Target, the iron transport protein FeoA from the Terrabacteria group: MTKLTDISVGRHTTVLELKASDLLRERMLALGLTRGARIEVIRRGPSGDPTVYGIRGTMIALRREEADLISVIE

Starting binder, a nanobody of 126 residues: EVQLVESGGGLVQPGGSLRLSCAASGRISSFDYTAWYRQAPGKGRELVAGIDSGGGTNYADSVKGRFTISRDNAKNTLYLQMNSLRPEDTAVYYCVAERWRRSGSINVVDPENQYWGQGTLVTVSS

Folding the sequences together gives this model.
Amino acid sequence: MTKLTDISVGRHTTVLELKASDLLRERMLALGLTRGARIEVIRRGPSGDPTVYGIRGTMIALRREEADLISVIE
Amino acid sequence: EVQLVESGGGLVQPGGSLRLSCAASGRISSFDYTAWYRQAPGKGRELVAGIDSGGGTNYADSVKGRFTISRDNAKNTLYLQMNSLRPEDTAVYYCVAERWRRSGSINVVDPENQYWGQGTLVTVSS
Repeated sequence: MTKLTDISVGRHTTVLELKASDLLRERMLALGLTRGARIEVIRRGPSGDPTVYGIRGTMIALRREEADLISVIE
Repeated sequence: EVQLVESGGGLVQPGGSLRLSCAASGRISSFDYTAWYRQAPGKGRELVAGIDSGGGTNYADSVKGRFTISRDNAKNTLYLQMNSLRPEDTAVYYCVAERWRRSGSINVVDPENQYWGQGTLVTVSS
């Protein structure tokens, strides 16, 4: 199973499923992290975390713990 | 109403140096992240270097050790010191500033909170 954290900067992938629950899941869904959504890895933060991802024309910063909860297609 | 104006571009020989400046119309300290992007002919825009409000920096692998980003909050200016320039560094360099909003534990950069300058051309050629 491939996680979002496995995808290198400058590459893109497709959301398969969210393993997040409760409020975090609702926020991720509201930001467009839905099955089939294209997600691009834009840059790593200064200390390697958080990583900035592009989704539906918006950029979001996810810490490793958050990005690990997102399954993607290789 | 945010304006970013780049300067310092020009023609330089391989191995040379240039210092780019980006003047901000507002308080540069109000941005969560400021950065330099570049776009080479026929290519997309790519991040070169960024600096956050805490002073943390990040660099593209291709420029690490050669380029240094810095920010002078008193002068409202972002800098990029470019040393050991190579022909592949030829590009239009853009200053970018971002304000982030919080959605729970997630920071979001909406398109209207990402501001771009008009670019300054750097040509590295013998």

Positions count from 1 along these sequences, not by Kabat or IMGT. The site on the target has a helical side, where L24, A30 and L31 form a nonpolar patch beside the positively charged R27, with E66 on another helical stretch. Alongside runs the target's strand from T58 to L62, which offers both backbone hydrogen bonds and hydrophobic side chains. Target R43, R44 and the loop carrying P46 and P50 make up the other side.

The binder's third complementarity-determining region, CDR3, does most of the work. Binder N107 and V109 pair with the backbone of target A61 and M59, binder I106 and V108 pack on target L31, and binder S105 hydrogen-bonds to target E66. Target R43 lies against binder Y33 and L47, hydrogen-bonds to binder Y37 and forms a salt bridge with binder E98. In CDR2, binder D52 and N58 meet target P46 and the R44 backbone, respectively.

All structures here are predictions, and designs are ranked by a computational score, not by experiment. Each trial edits the best design so far and is compared with it. In close-ups, the old side chain is gray, the new one orange and the target's residues blue.

## Trial 1: S103Y

S103Y, in the binder's CDR3, ranked far better and became the running best. The serine barely reached target R27, whereas the tyrosine packs on target R27, A30 and L31. An aromatic ring can lie along an arginine side chain while covering nonpolar neighbors, which probably explains the rise. Binder I106 also picks up packing on target L24.

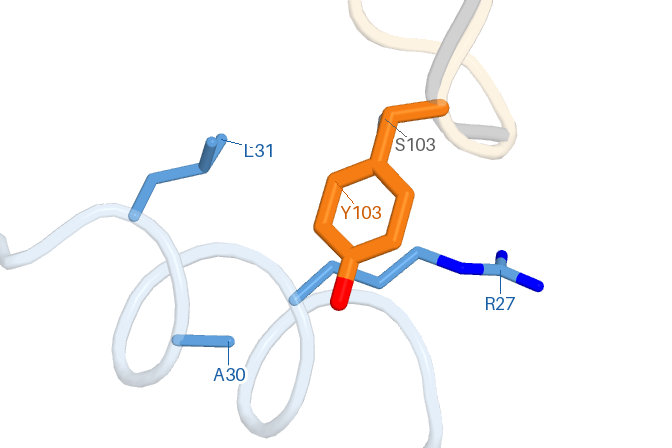
Binder S103Y with target R27, A30 and L31. The close-ups each come from a single predicted structure, whose polar contacts are dashed; a bond that most other predictions lack is treated as absent in the text.

## Trial 2: Y103E and G104S

The binder edits Y103E and G104S together ranked far worse. Previously the tyrosine covered the helical patch and the glycine grazed target R27. The variant had no confident pose, so there are no new contacts to read. Losing the ring and losing glycine's backbone freedom are both plausible causes.

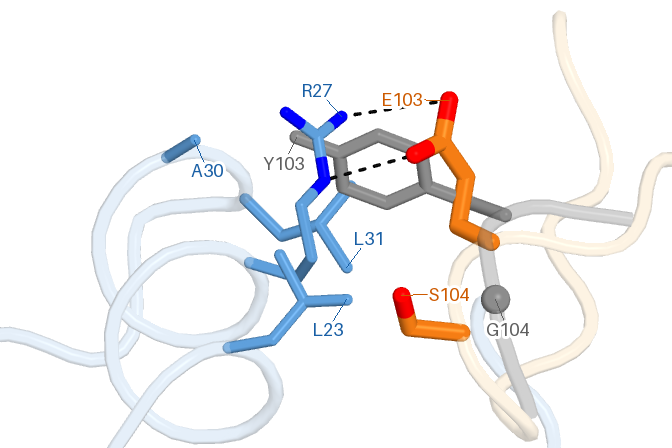
Binder Y103E and G104S with target L23, R27, A30 and L31.

## Trial 3: Y103R

Binder Y103R ranked far worse. Packing on target R27, A30 and L31 shrinks to a slight touch on R27. Arginine is long, but it lacks the broad nonpolar face of a ring and brings a positive charge toward another. Both features probably make it a poor match here.

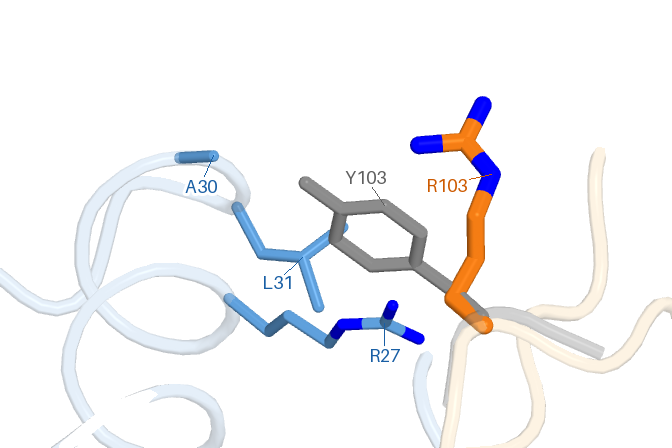
Binder Y103R with target R27, A30 and L31.

## Trial 4: Y103E

Binder Y103E alone ranked far worse. Glutamate might be expected to pair with target R27, yet no salt bridge appears, and it only brushes target R27 and L31. The tyrosine's packing seems to be lost with nothing in return. This edit is therefore enough to lower the rank without the G104S of trial 2.

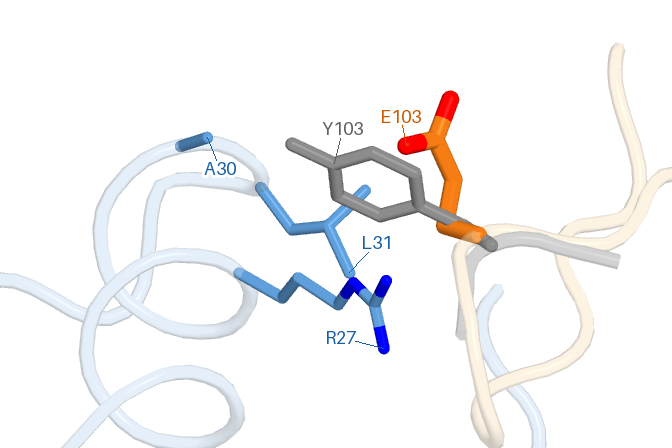
Binder Y103E with target R27, A30 and L31.

## Trial 5: N58W and D110L

N58W in the binder's CDR2, with D110L in CDR3, ranked far worse. The asparagine hydrogen-bonded to the backbone of target R44, while the tryptophan packs on target P46 instead. Binder D110 barely touched target T58, and the leucine finds no steady contact. Binder V108 also loses its packing on target I60. Trading a well-placed hydrogen bond for bulk may be costly, but neither edit was tested alone.

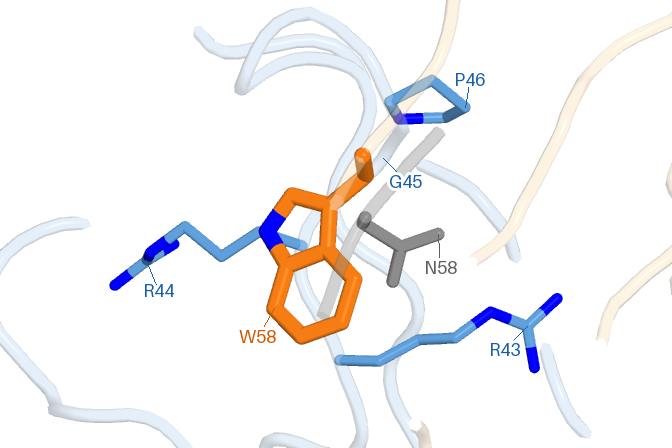
Binder N58W with target R43, R44, G45 and P46.

## Trial 6: N107Y and Q114V

N107Y and Q114V, both in the binder's CDR3, ranked better and gave a new running best. Binder position 107 keeps its backbone hydrogen bond with target A61, which needs no particular side chain, and position 114 barely touches target M59 before or after. The contacts do not explain the improvement, and the credit belongs to the pair.

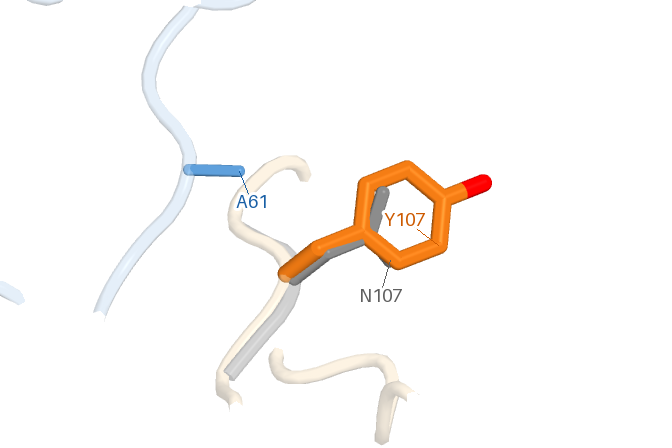
Binder N107Y with target A61.

## Trial 7: V108F and V109T

Binder V108F with V109T ranked worse. The phenylalanine keeps valine's packing on target L31 and I60 and adds T58, while the threonine preserves the backbone bond and packing with target M59. Elsewhere, binder W100 gains packing on target M59 and I60, and binder I106 on target R27.

However, the hydrogen bonds from binder N58 to target R44 and from binder S105 to target E66 disappear. The edits may shift the binder enough to spoil these polar contacts, which depend on precise geometry. More packing need not mean a higher rank.

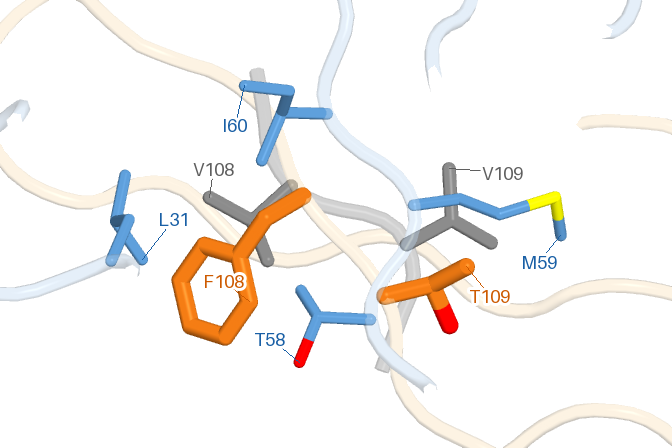
Binder V108F and V109T with target L31, T58, M59 and I60.

## Trial 8: Y33L and D52R

Y33L in the binder's CDR1, with D52R in CDR2, ranked worse. Leucine packs on target R43, as tyrosine did. The aspartate barely touched target P46 in the running best, and the arginine forms a salt bridge with target D49. Possibly leucine supports target R43 less well than a flat ring does, or the new bridge adds little, as is common for charge pairs exposed to water.

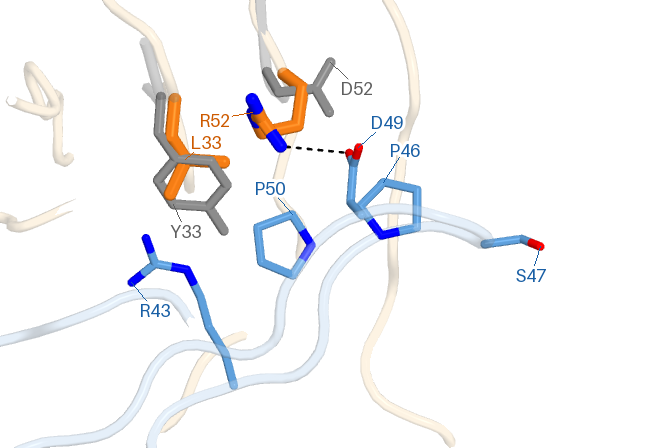
Binder D52R and Y33L with target R43, P46, S47, D49 and P50.

## Trial 9: Y103Q and V109W

Binder Y103Q with V109W ranked far worse. The tyrosine had covered the helical patch, and the valine had paired with and packed on target M59. The variant could not be placed with confidence. Glutamine removes the ring, and tryptophan may be too large beside the target strand, so either could be responsible.

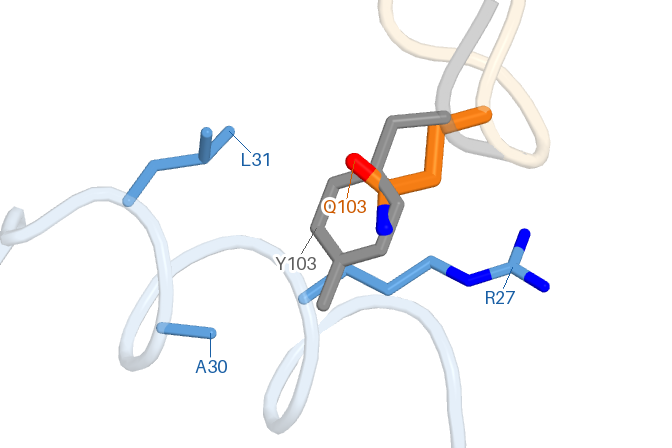
Binder Y103Q with target R27, A30 and L31.

## Trial 10: Y33Q and S105E

Binder Y33Q with S105E ranked worse. Position 33 moves its packing from target R43 to P46. The serine had a backbone hydrogen bond to target R63 and a hydrogen bond to E66. The glutamate instead packs on target L24 and E66 and forms a salt bridge with R27.

Binder I106 gains packing on target R27 and M28, but binder Y103 loses target A30 and binder V108 loses target I60. Replacing a hydroxyl with a negative charge beside target E66 looks unfavorable, though removing the ring from target R43 may matter too.

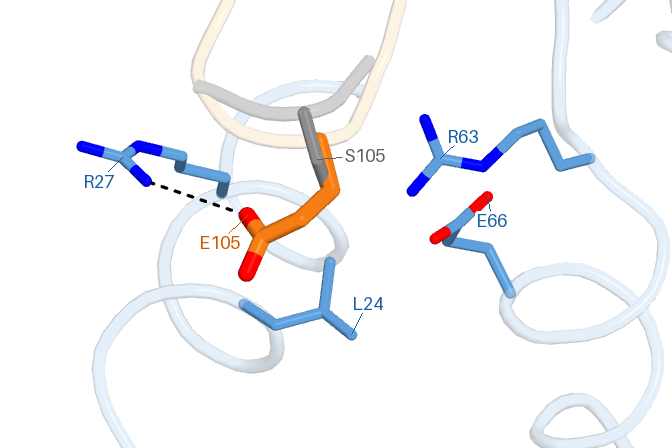
Binder S105E with target L24, R27, R63 and E66.

## Trial 11: G104Q and I106M

Binder G104Q with I106M ranked far worse. The glycine had only grazed target R27, while the isoleucine sat against target L24, L31 and L62. No reliable pose emerged for the variant. The loop may need glycine to turn, or flexible methionine may fit the leucine cluster less well than branched isoleucine.

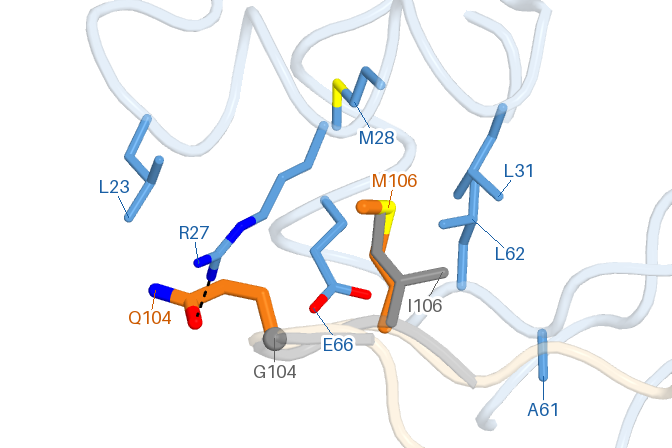
Binder I106M and G104Q with target L23, R27, M28, L31, A61, L62 and E66.

## Trial 12: Y103D

Binder Y103D ranked worse. Aspartate makes the salt bridge with target R27 that glutamate did not, but gives up the ring's packing across the helical patch. The bridge may explain why this drop was milder than in trial 4, although the parent designs differ. Charge pairing appears to be only a partial substitute for tyrosine.

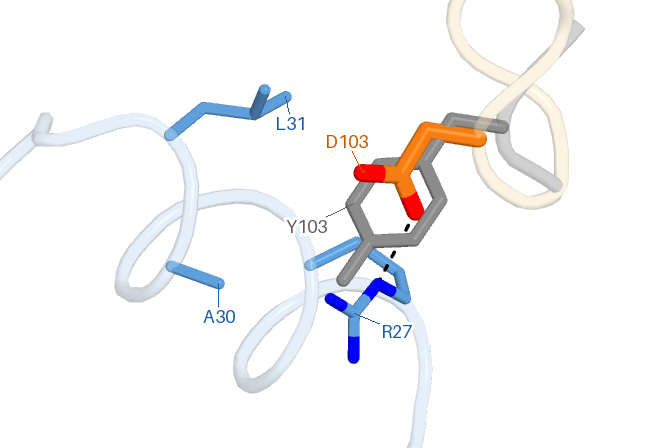
Binder Y103D with target R27, A30 and L31.

## Trial 13: T57I

T57I, in the binder's CDR2, ranked about the same, leaving the running best in place. Threonine and isoleucine both barely touch target P46. A more hydrophobic side chain probably offers little where there is so little target surface to cover.

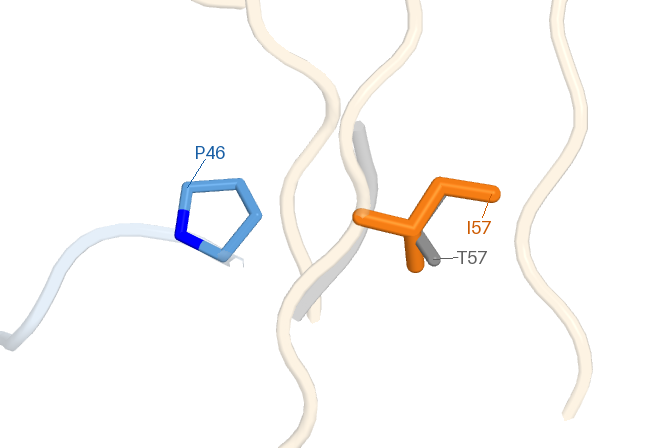
Binder T57I with target P46.

## Trial 14: V109P

Binder V109P ranked far worse. Valine packed on target M59 and hydrogen-bonded to its backbone, whereas the proline variant had no confident pose. Proline lacks an amide hydrogen to donate and restricts the backbone's shape. It very likely disrupts the pairing of CDR3 with the target strand.

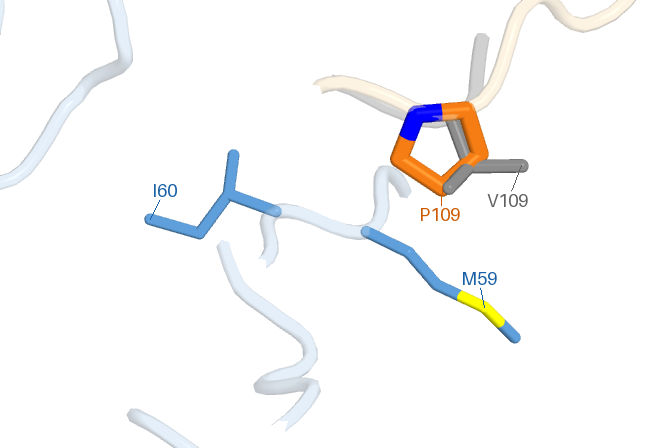
Binder V109P with target M59 and I60.

## Trial 15: S105T and D110G

Binder S105T with D110G ranked better and became the running best. Threonine retains a hydroxyl and the hydrogen bond to target E66, though the backbone bond to target R63 goes. Where the aspartate barely touched target T58, the glycine makes a backbone hydrogen bond with target M59.

The packing nearby is redistributed. Binder V109 adds target V52, I60 and A61, while binder V108 leaves target L31 and I60 and binder Y103 leaves target A30. Glycine's flexibility may let the loop settle further along the strand, but its effect cannot be separated from the threonine's.

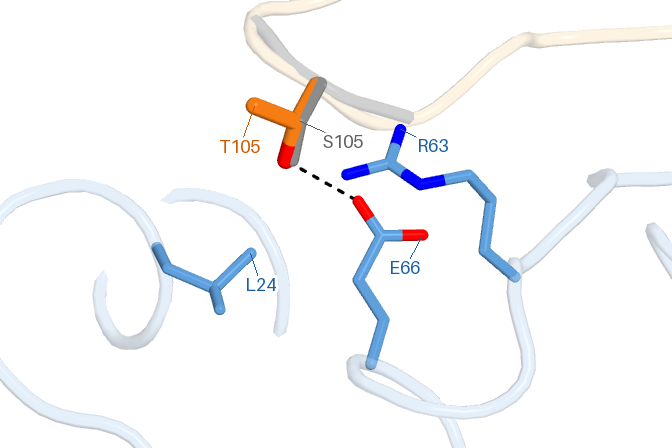
Binder S105T with target L24, R63 and E66.

## Trial 16: T57L and T105N

Binder T57L with T105N ranked far worse. Position 57 still only brushes target P46. At 105, asparagine rests against target E66 without threonine's hydrogen bond, and binder V109 loses its packing on target V52, I60 and A61. The changed contacts are in CDR3, suggesting that the hydroxyl helps seat the loop, although a cost from the leucine cannot be excluded.

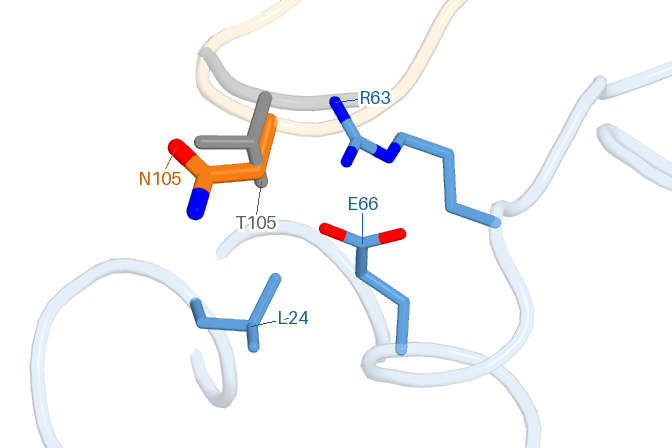
Binder T105N with target L24, R63 and E66.

## Trial 17: Y103W

Binder Y103W ranked far worse. Tyrosine packed on target R27 and L31, and tryptophan keeps both and adds A30, so the contacts do not explain the fall. Tyrosine's size or hydroxyl may matter. Together with the earlier variants, this shows that an aromatic side chain covering the patch is not sufficient.

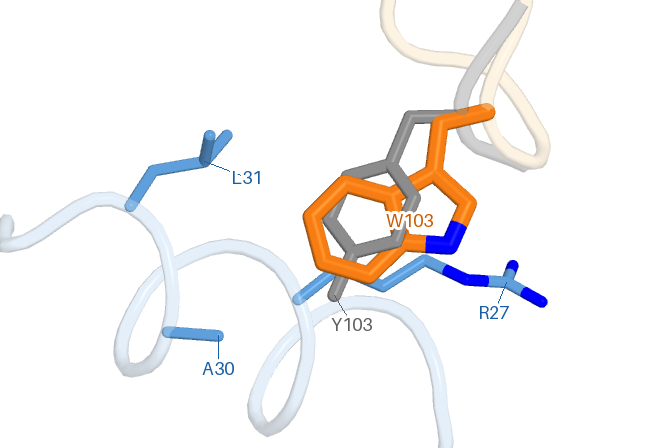
Binder Y103W with target R27, A30 and L31.

## Trial 18: G104S and Y107E

Binder G104S with Y107E ranked far worse. The glycine had lightly touched target R27, and the tyrosine's backbone had paired with target A61. The prediction gave no dependable placement for the variant. Every design that replaced binder G104 ended this way, which suggests a role in loop shape, but each also carried a second edit.

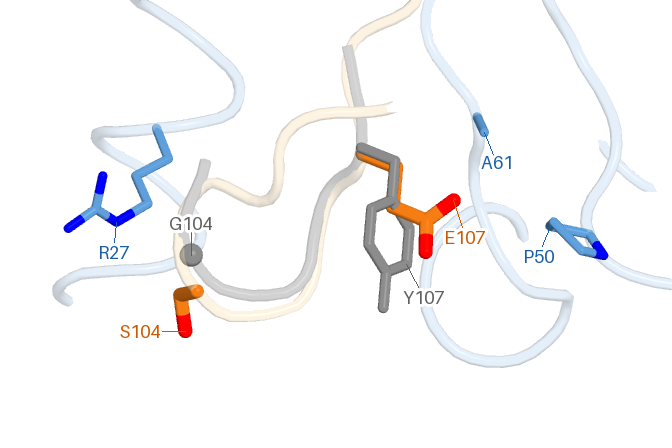
Binder Y107E and G104S with target R27, P50 and A61.

## Trial 19: T57W and G110H

Binder T57W with G110H ranked worse. Even tryptophan at 57 barely touches target P46. Histidine loses glycine's backbone bond with target M59 and merely grazes T58, as aspartate once did.

Binder Y103 regains target A30 and binder V108 regains target L31 and I60, while binder V109 loses target V52 and I60 and binder N58 stops packing on target P46. Much of the rearrangement in trial 15 is thus reversed. That fits a preference for glycine at 110, though again the edit is not isolated.

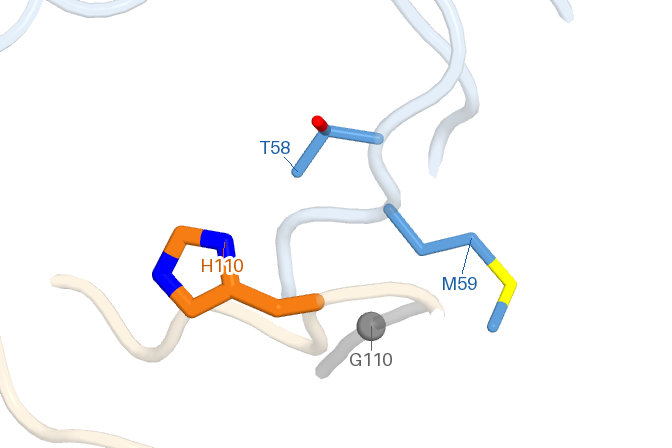
Binder G110H with target T58 and M59.

## The final design

The overall best is the design from trial 15, carrying S103Y, S105T, N107Y, D110G and Q114V, all in the binder's CDR3. It ranked far better than the start. Its predicted interface is moderately confident, and whether it really binds is unknown.

Final binder: EVQLVESGGGLVQPGGSLRLSCAASGRISSFDYTAWYRQAPGKGRELVAGIDSGGGTNYADSVKGRFTISRDNAKNTLYLQMNSLRPEDTAVYYCVAERWRRYGTIYVVGPENVYWGQGTLVTVSS

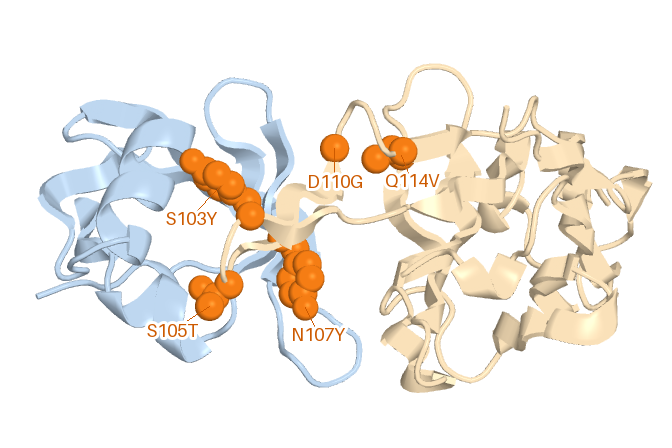
The whole final complex, with the target pale blue, the binder pale orange and the side chains that differ from the start as orange spheres.

## What this target wants from a binder

The predictions favor a CDR3 that lies along the target's strand, with binder Y107 pairing with the backbone of target A61, and binder V109 and G110 with that of M59. Valine suits 109, where it also packs on target V52, M59, I60 and A61. On the helical side, they favor tyrosine specifically at binder 103, against target R27 and L31. Paired edits suggest keeping glycine at binder 104 and 110, a small hydroxyl side chain at 105 for target E66, and isoleucine at 106 among the target's leucines.

Across the site, the best design holds target R43 with binder Y33, L47 and E98, and the target R44 backbone with binder N58, while binder W100 packs on target P50 and A61. Binder L47, E98 and W100 were never varied, so their importance is inferred from contacts alone.

The clearest things to avoid in the binder are proline at 109 and a charged residue, serine or tryptophan at 103. Designs that gained packing or a salt bridge while giving up the hydrogen bonds to target R44 or E66 also ranked lower, so the predictions favor preserving those bonds and the strand pairing over adding bulk or charge.